The binder covers a mostly nonpolar stretch of a NUDIX domain-containing protein from Phyllobacteriaceae. This surface takes in a strand and its adjoining tryptophan-bearing loop, a second loop next to a leucine, and a proline-rich segment leading into a helix. All the structures and outcomes here come from computation, and none has been measured.

Target sequence: MANAPIPAVSVVLRKGDAFLLVKRGRAPNLGLWAFPGGKVEAGESLEDAVRRELLEETGLSATDYRLLRMIPLVGDWGSFHLHVFSAVANGANPTAGDDAAEVGWFAVDAMEDLPATPSTIEVAREILGQGVSLTRHDTPAGCPS

Starting binder, 75 residues: PTLEDVKAYVKKYRKKINSEYLYSIGLPVDHIAETGTKEQIKVMIDFIEFLLKKSGGKDPFLKHMREMLKEALNQ

In silico complex, binder last:
Amino acid sequence: MANAPIPAVSVVLRKGDAFLLVKRGRAPNLGLWAFPGGKVEAGESLEDAVRRELLEETGLSATDYRLLRMIPLVGDWGSFHLHVFSAVANGANPTAGDDAAEVGWFAVDAMEDLPATPSTIEVAREILGQGVSLTRHDTPAGCPS
Amino acid sequence: PTLEDVKAYVKKYRKKINSEYLYSIGLPVDHIAETGTKEQIKVMIDFIEFLLKKSGGKDPFLKHMREMLKEALNQ
């Protein structure tokens, strides 16, 4: 019998039209760019896992976590359920943590030239296709946060 | 997985390629690159080359998968 899918989390943080990505330092998807995230550990809620992963990989904390969707990553030799959150970062200066090789803010056009996971690219495009309403016109464009 | 399992995986997904399966291809590639036999790695490389050809040869994700498998083959 195939084992139950392994729960995983990721978090979408935005700065304008740019997204915070990390270059993965561990399998799965080693060396690929993706949203910060990882496996849910025993005894963790999904939100606790995503907070932990963001801090470990980028040094950032965030507020206003909301579950956007679950993406099933189904394979013959293992499966994950990837729970994608959005959140609001408390700062804009990430520092790559011990578990991430690199971190940075990328606009979607730049992301298309990166070796990034397909789900990362698709989620980013979906958010920008819908995200005009999330960046309300009454928020000053020059606001640093 | 056995060599025949890897061949069956490739045969199955050559016929059913869609975006949901492309989301997931990194998992079996990581597994085979880490622990696969040279024969299994070669079967997976051929599959990635097929996917690259279908996508026009420029996809940075598939190029990364190919290079990871090629590196594993040389060890």

At the outset, the binder's first helix lies by target D76 and W77. Its second helix reaches across target L73, F80 and P118, and its fourth meets target L32 and P115. The starting design is the first running best.

## Step 1: positions 1 and 23

Once P to D at position 1 and Y to F at position 23 are made, the binder is predicted to grip the target more loosely than the running best does. Binder P1 had touched target W77, and binder Y23 had rested against target I71, P118, S119 and E122. The variant has no reliable placement, so the new charge and the missing hydroxyl both remain suspects. Neither substitution is kept.

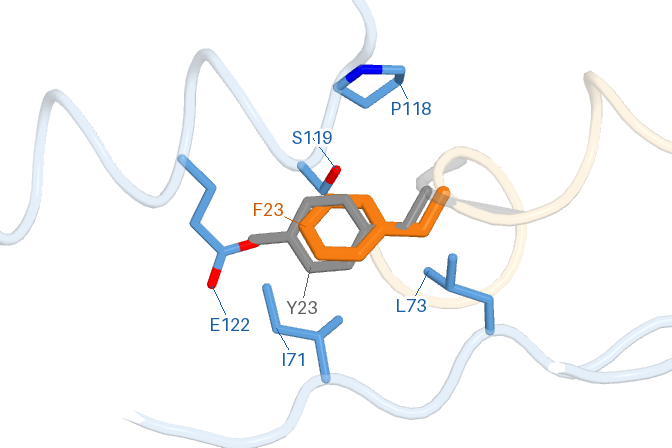
Y to F at position 23 near target I71, P118, S119 and E122, with the old side chain gray, the new one orange and target residues blue. The close-ups each come from a single predicted structure, whose polar contacts are dashed; the description keeps to bonds found in a majority of the models.

## Step 2: positions 24 and 64

The variant with S to I at position 24 and H to L at position 64 is a far weaker predicted binder and is dropped. Binder S24 had hydrogen-bonded to the target's V74 backbone, and binder H64 to its L30 backbone. Neither new side chain can hydrogen-bond, a plausible cost, but without a dependable pose the blame cannot be divided.

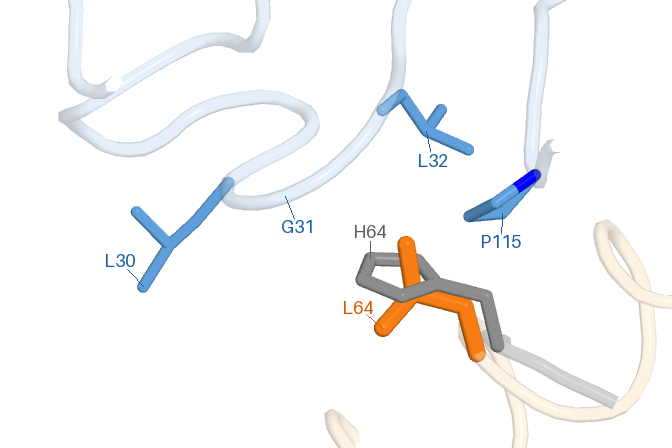
H to L at position 64 beside target L30, G31, L32 and P115.

## Step 3: position 24

With S to M at position 24, the binder is expected to bind about as strongly as the running best. Methionine trades the serine's hydrogen bond for nonpolar contact with target V74 and still touches target L73, while binder L27 loses L73. The gains and losses seem to cancel, and serine stays.

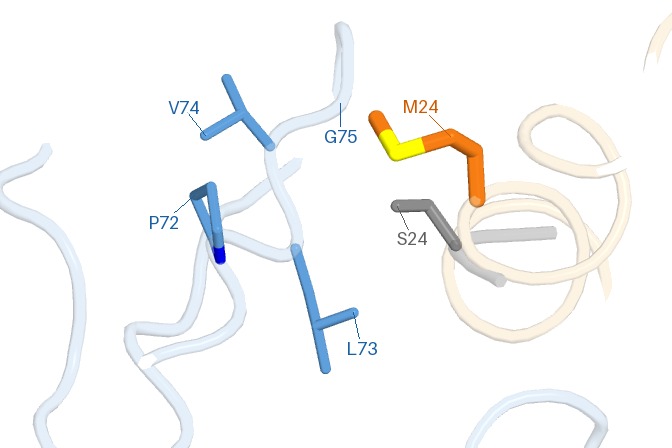
S to M at position 24 along target P72, L73, V74 and G75.

## Step 4: position 31

Were the binder to take on H to M at position 31, the predicted result would be little change in binding. The histidine, in helix 2, has no lasting target contact. Methionine reaches target W77, but binder I32 lets go of that ring and binder L27 leaves target L73. This looks like a reshuffling of contacts, and it is not adopted.

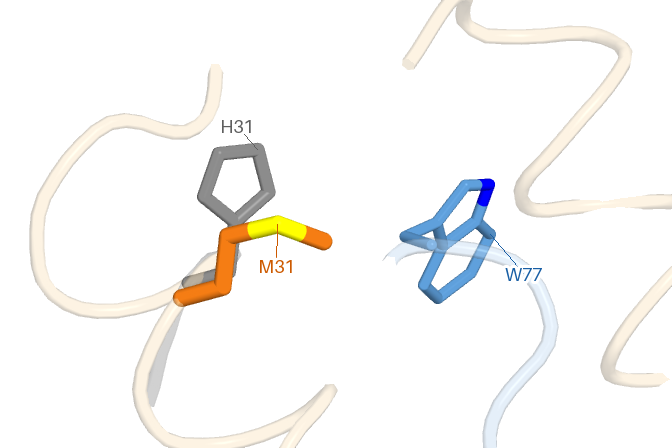
H to M at position 31 next to target W77.

## Step 5: positions 23 and 70

Once Y to E at position 23 and K to Q at position 70 are made, the modelled interaction is strengthened. Binder E23 gives up the tyrosine's contacts with target I71 and E122, lies against L73, T117 and P118, and hydrogen-bonds to both the backbone and side chain of S119.

That serine sits near the start of a target helix, where exposed backbone NH groups commonly welcome a carboxylate. Binder position 70 makes no steady contact before or after, so E23 is the likelier cause, though it is not tested alone. Both substitutions enter the running best.

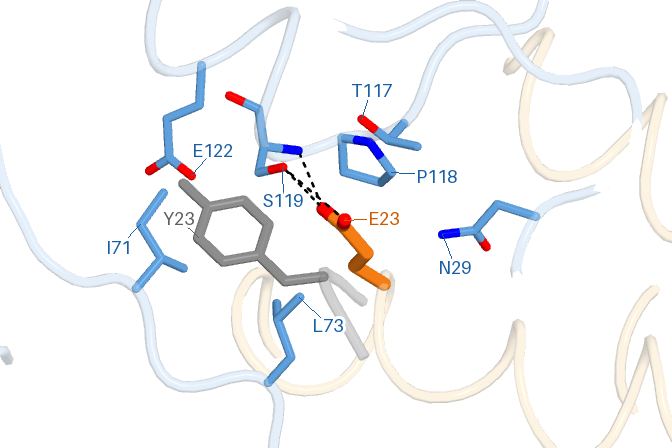
Y to E at position 23 among target L73, T117, P118, S119 and E122.

## Step 6: positions 9, 61 and 68

Relative to the running best, Y to D at position 9, F to L at position 61 and M to Y at position 68 together are predicted to bind far worse. Binder Y9 had met target W77, binder F61 had covered target L32 and P118, and binder M68 had only grazed target L30. Removing aromatic rings from both ends of the interface may explain it, but no trustworthy pose emerges. All are discarded.

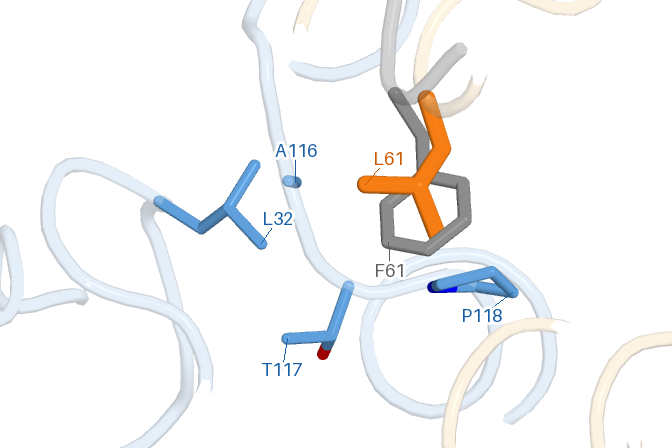
F to L at position 61, laid onto the earlier pose near target L32, T117 and P118.

## Step 7: position 24

With S to M at position 24 made on the present running best, the binder is predicted to grip the target more tightly. The serine's hydrogen bond to the target's V74 backbone gives way to a flexible, nonpolar side chain spread over target L73, V74, G75 and F80. Binder Y21 also gains target L73, while binder E23 loses it.

This substitution was neutral in step 3, where it did not reach G75 or F80. Replacing the bulky neighboring Y23 may have let it settle differently. M24 is carried forward.

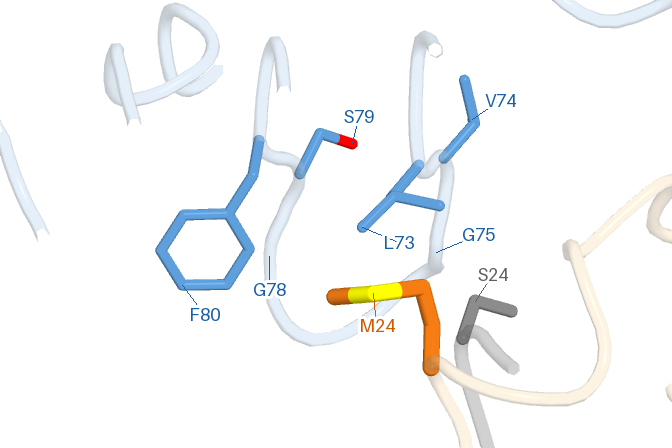
S to M at position 24 against target L73, V74, G75 and F80.

## Step 8: positions 27, 60 and 64

The variant carrying L to R at position 27, P to D at position 60 and H to R at position 64 is a much weaker binder in the prediction. Binder L27 had nestled among target P28, W77, G78 and F80, binder P60 against target D113 and L114, and binder H64 by target L30 to L32. Arginine probably suits these nonpolar surroundings poorly, and aspartate could repel target D113. No credible pose is available to check either idea, and the set is dropped.

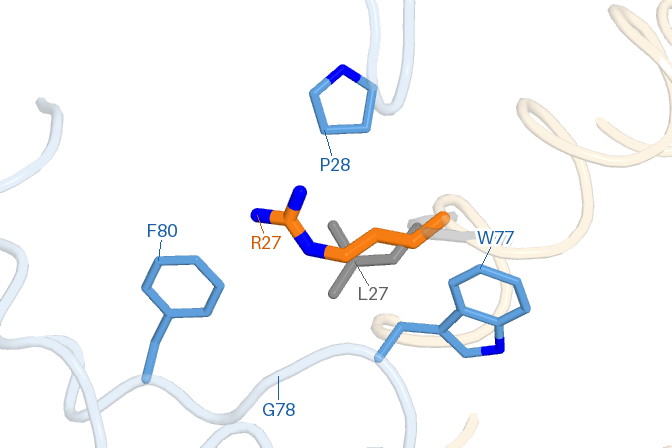
L to R at position 27 amid target P28, W77, G78 and F80.

## Step 9: position 20

With E to N at position 20, the computed binding is weaker than that of the running best. Binder E20 touches target G75 and sits near the like charge of D76, so a neutral residue might seem helpful. The asparagine hydrogen-bonds to the target's P72 backbone, but binder Y21 loses target L73 and its backbone hydrogen bond with V74. Loosening along that strand may outweigh the electrostatic relief, and E20 stays.

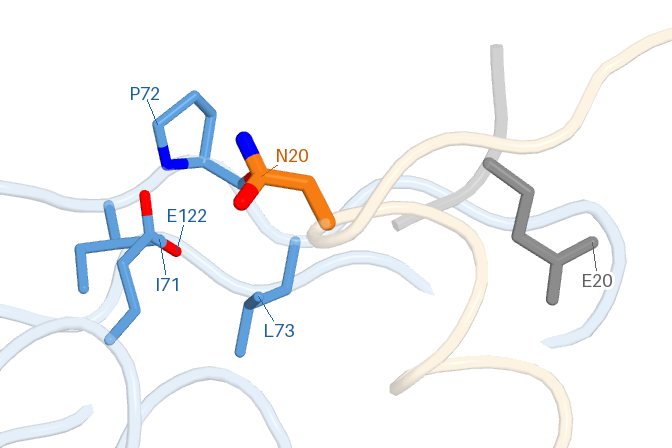
E to N at position 20, with the old binder laid onto the new pose near target I71, P72 and L73.

## Step 10: positions 9 and 27

Were the binder to take on Y to H at position 9 and L to M at position 27, the model would predict a loss of binding. Binder H9 keeps target W77 and hydrogen-bonds to D76. Binder M27 retains target G78 and F80 but loses the leucine's contacts with target P28 and W77. Branched leucine may fill this space better, although the substitutions are not separated. Neither is kept.

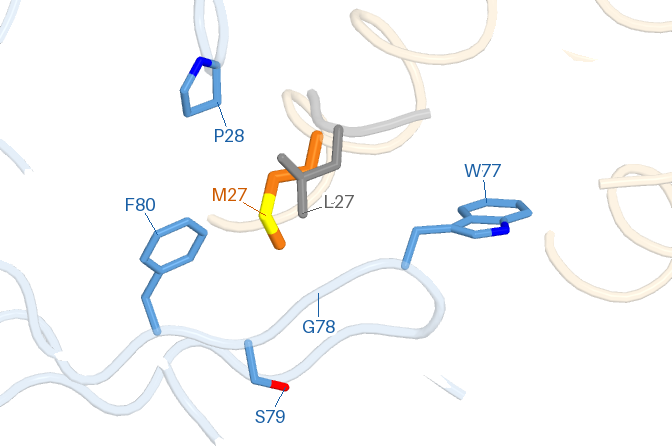
L to M at position 27 near target P28, W77, G78 and F80.

## Step 11: positions 26, 30 and 61

Once G to P at position 26, D to S at position 30 and F to Y at position 61 are made, the predicted interaction is strengthened. Where glycine only brushed target N29, binder P26 sets its ring against target P28 and L32. Binder S30 keeps target P28 but gives up the aspartate's contact with A27 and its hydrogen bond to the N29 backbone. Binder Y61 holds target L32 and P118 and adds T117.

Binder E20 also moves away from target D76. Fuller nonpolar coverage and a stiffer backbone at proline are reasonable explanations, but credit belongs to the group, which joins the running best.

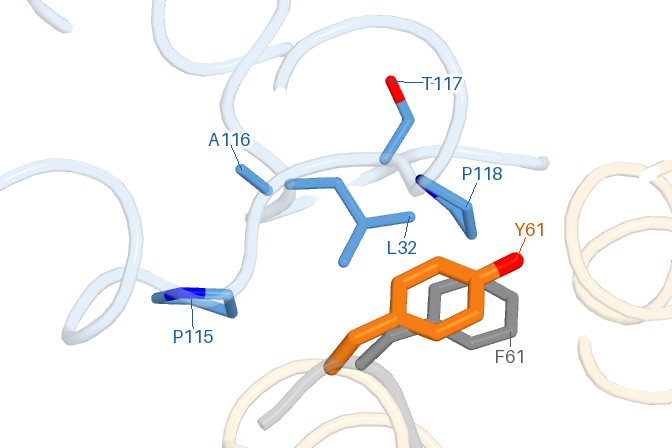
F to Y at position 61 beside target L32, T117 and P118.

## Step 12: positions 1 and 65

Relative to the running best, P to T at position 1 with M to Q at position 65 is expected to bind far worse. Binder P1 had touched target W77, and binder M65 target L32. Both substitutions put polar groups at nonpolar contacts, which may be the trouble, though the variant cannot be placed with any certainty. The pair is rejected.

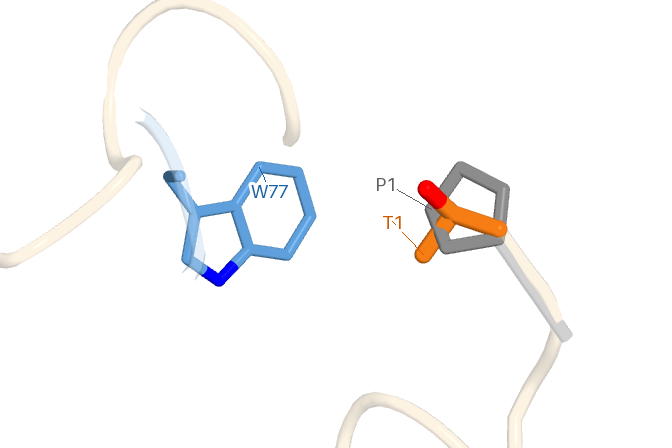
P to T at position 1, laid onto the earlier pose by target W77.

## Step 13: position 1

Once P to M at position 1 is made, the binder is predicted to grip about as tightly as the running best. Methionine touches target W77 just as proline does, so this terminal contact apparently does not require proline's ring. With nothing gained, P1 stays.

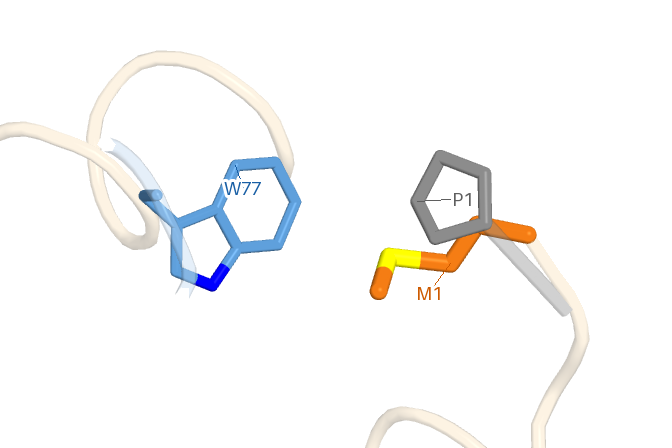
P to M at position 1 next to target W77.

## Step 14: position 61

As a variant of the running best, Y to W at position 61 is a far weaker predicted binder. Tyrosine spans target L32, T117 and P118, whereas tryptophan keeps P118, picks up P115 and loses the others. The larger ring system seems unable to fit where phenylalanine and tyrosine both reach L32. Y61 is retained.

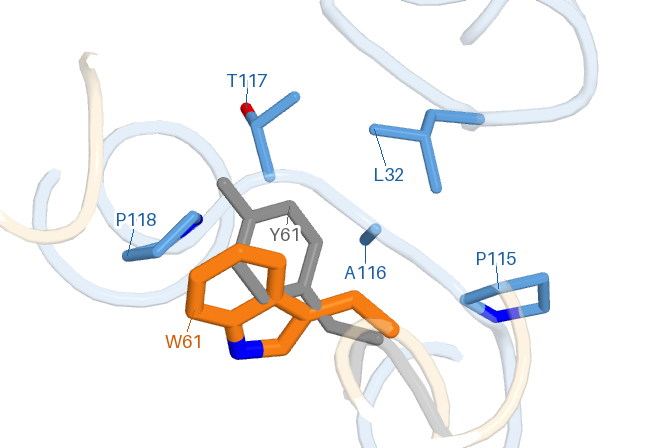
Y to W at position 61 among target L32, P115, T117 and P118.

## Step 15: positions 1 and 60

With P to M at position 1 and P to A at position 60, the variant is modelled to bind about as strongly as the running best. Binder M1 again meets target W77, and binder A60 keeps target L114 while losing D113. Since M1 alone was neutral, that contact with D113 looks dispensable. The running best is unchanged.

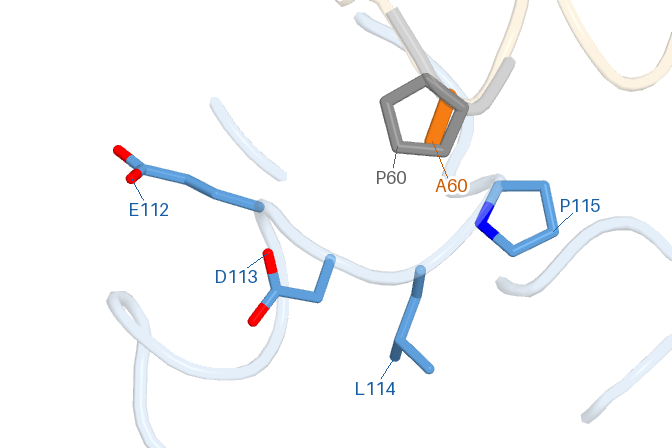
P to A at position 60 near target D113, L114 and P115.

## Step 16: position 32

Were the binder to take on I to V at position 32, essentially no change in binding would be expected. Binder I32 by now only skims target W77, and the shorter valine has no consistent contact. The position appears peripheral, and isoleucine stays.

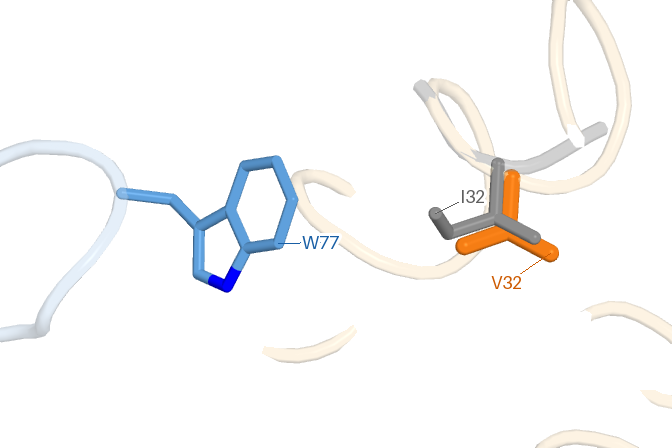
I to V at position 32 near target W77.

## Step 17: positions 60 and 61

Once P to Q at position 60 and Y to E at position 61 are made, the computed interaction is severely undermined. Binder P60 had lain against target D113 and L114, and binder Y61 across target L32, T117 and P118. Swapping that ring for a charge is the likelier problem, but the substitutions come together and yield no reliable pose. Both are dropped.

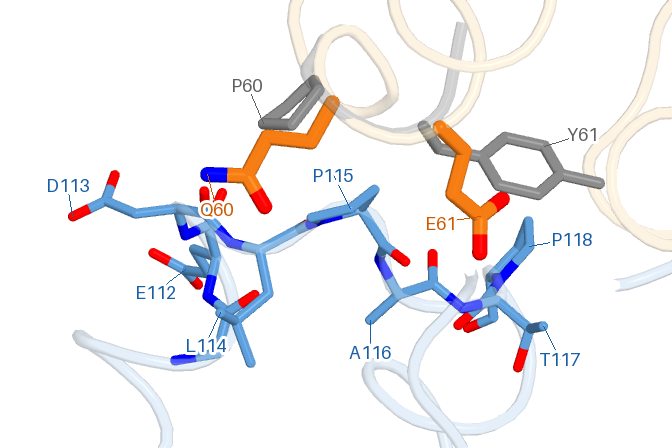
Y to E at position 61 and P to Q at position 60, laid onto the earlier pose along target D113 to P118.

## Step 18: positions 31, 60 and 65

Relative to the running best, H to M at position 31, P to A at position 60 and M to Q at position 65 are together predicted to bind far worse. Binder M31 keeps the contact histidine now makes with target W77, and binder A60 exchanges target D113 for P115, but binder Q65 scarcely reaches target L32. The binder shifts, and its E23 loses the hydrogen bond to the target's S119 backbone.

M31 and A60 were tolerated in other variants, while Q65 also featured in step 12, so suspicion falls on losing M65. None is kept.

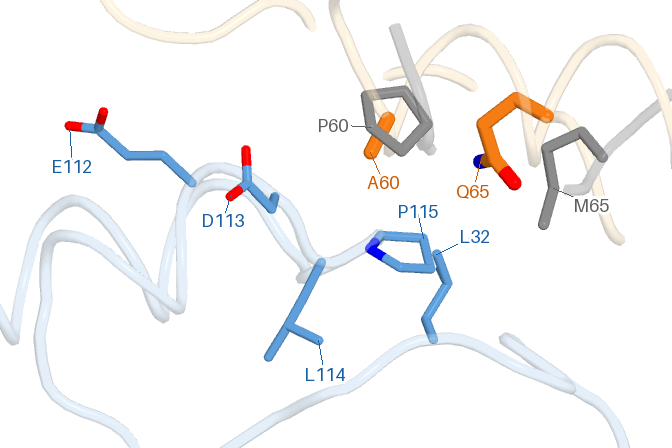
P to A at position 60 and M to Q at position 65 near target L32, D113, L114 and P115.

## Step 19: positions 20 and 31

With E to N at position 20 and H to M at position 31, the binder is expected to grip about as tightly as the running best. Binder E20 now only grazes target P72 and L73, and N20 adds a hydrogen bond to the V74 backbone. Binder M31 stays on target W77. The contacts do not explain why the new bond brings no gain, and the different outcome from step 9 suggests that context matters. Neither is adopted.

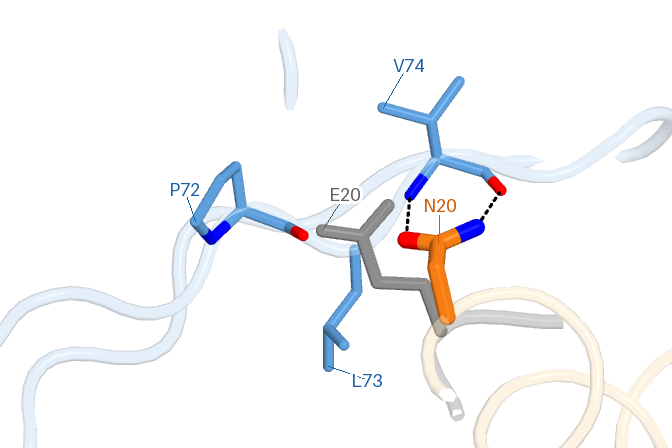
E to N at position 20 beside target P72, L73 and V74.

## The resulting design

The overall best is the design from step 11, carrying E23, M24, P26, S30, Y61 and Q70. It is predicted to bind far better than the starting design, with a confidently modelled interface.

Final sequence: PTLEDVKAYVKKYRKKINSEYLEMIPLPVSHIAETGTKEQIKVMIDFIEFLLKKSGGKDPYLKHMREMLQEALNQ

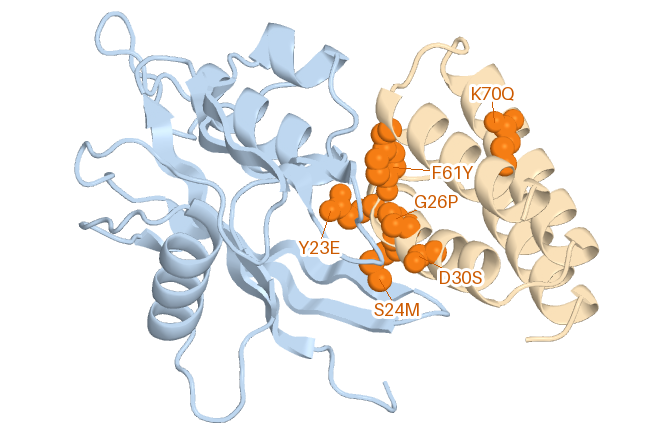
The final complex, with the target pale blue, the binder pale orange and side chains that differ from the start as orange spheres.

## What this target wants

The predictions favor broad nonpolar coverage with a few well-placed polar anchors. The anchors are binder E23, hydrogen-bonded to target S119, and binder H64, hydrogen-bonded to the target's L30 backbone. A salt bridge from binder K12 to target D76 is present at both start and finish, though never tested.

Among the nonpolar contacts, the models favor methionine at binder position 24, alongside E23, to cover target L73 and F80. Target W77 is surrounded by binder P1, Y9, L27, P28 and H31. Target L32 is covered by binder P26, a single aromatic ring at position 61 and a nonpolar side chain such as methionine at 65. Binder positions 1, 31, 32 and 60 tolerate the nonpolar swaps described above.

The clearest thing to avoid is tryptophan at binder position 61. Charges at 9, 27 or 61, glutamine at 65 and replacements for H64 also accompany large predicted losses, though only in combination with other substitutions. An added hydrogen bond does not guarantee better predicted binding, especially when nearby packing is lost.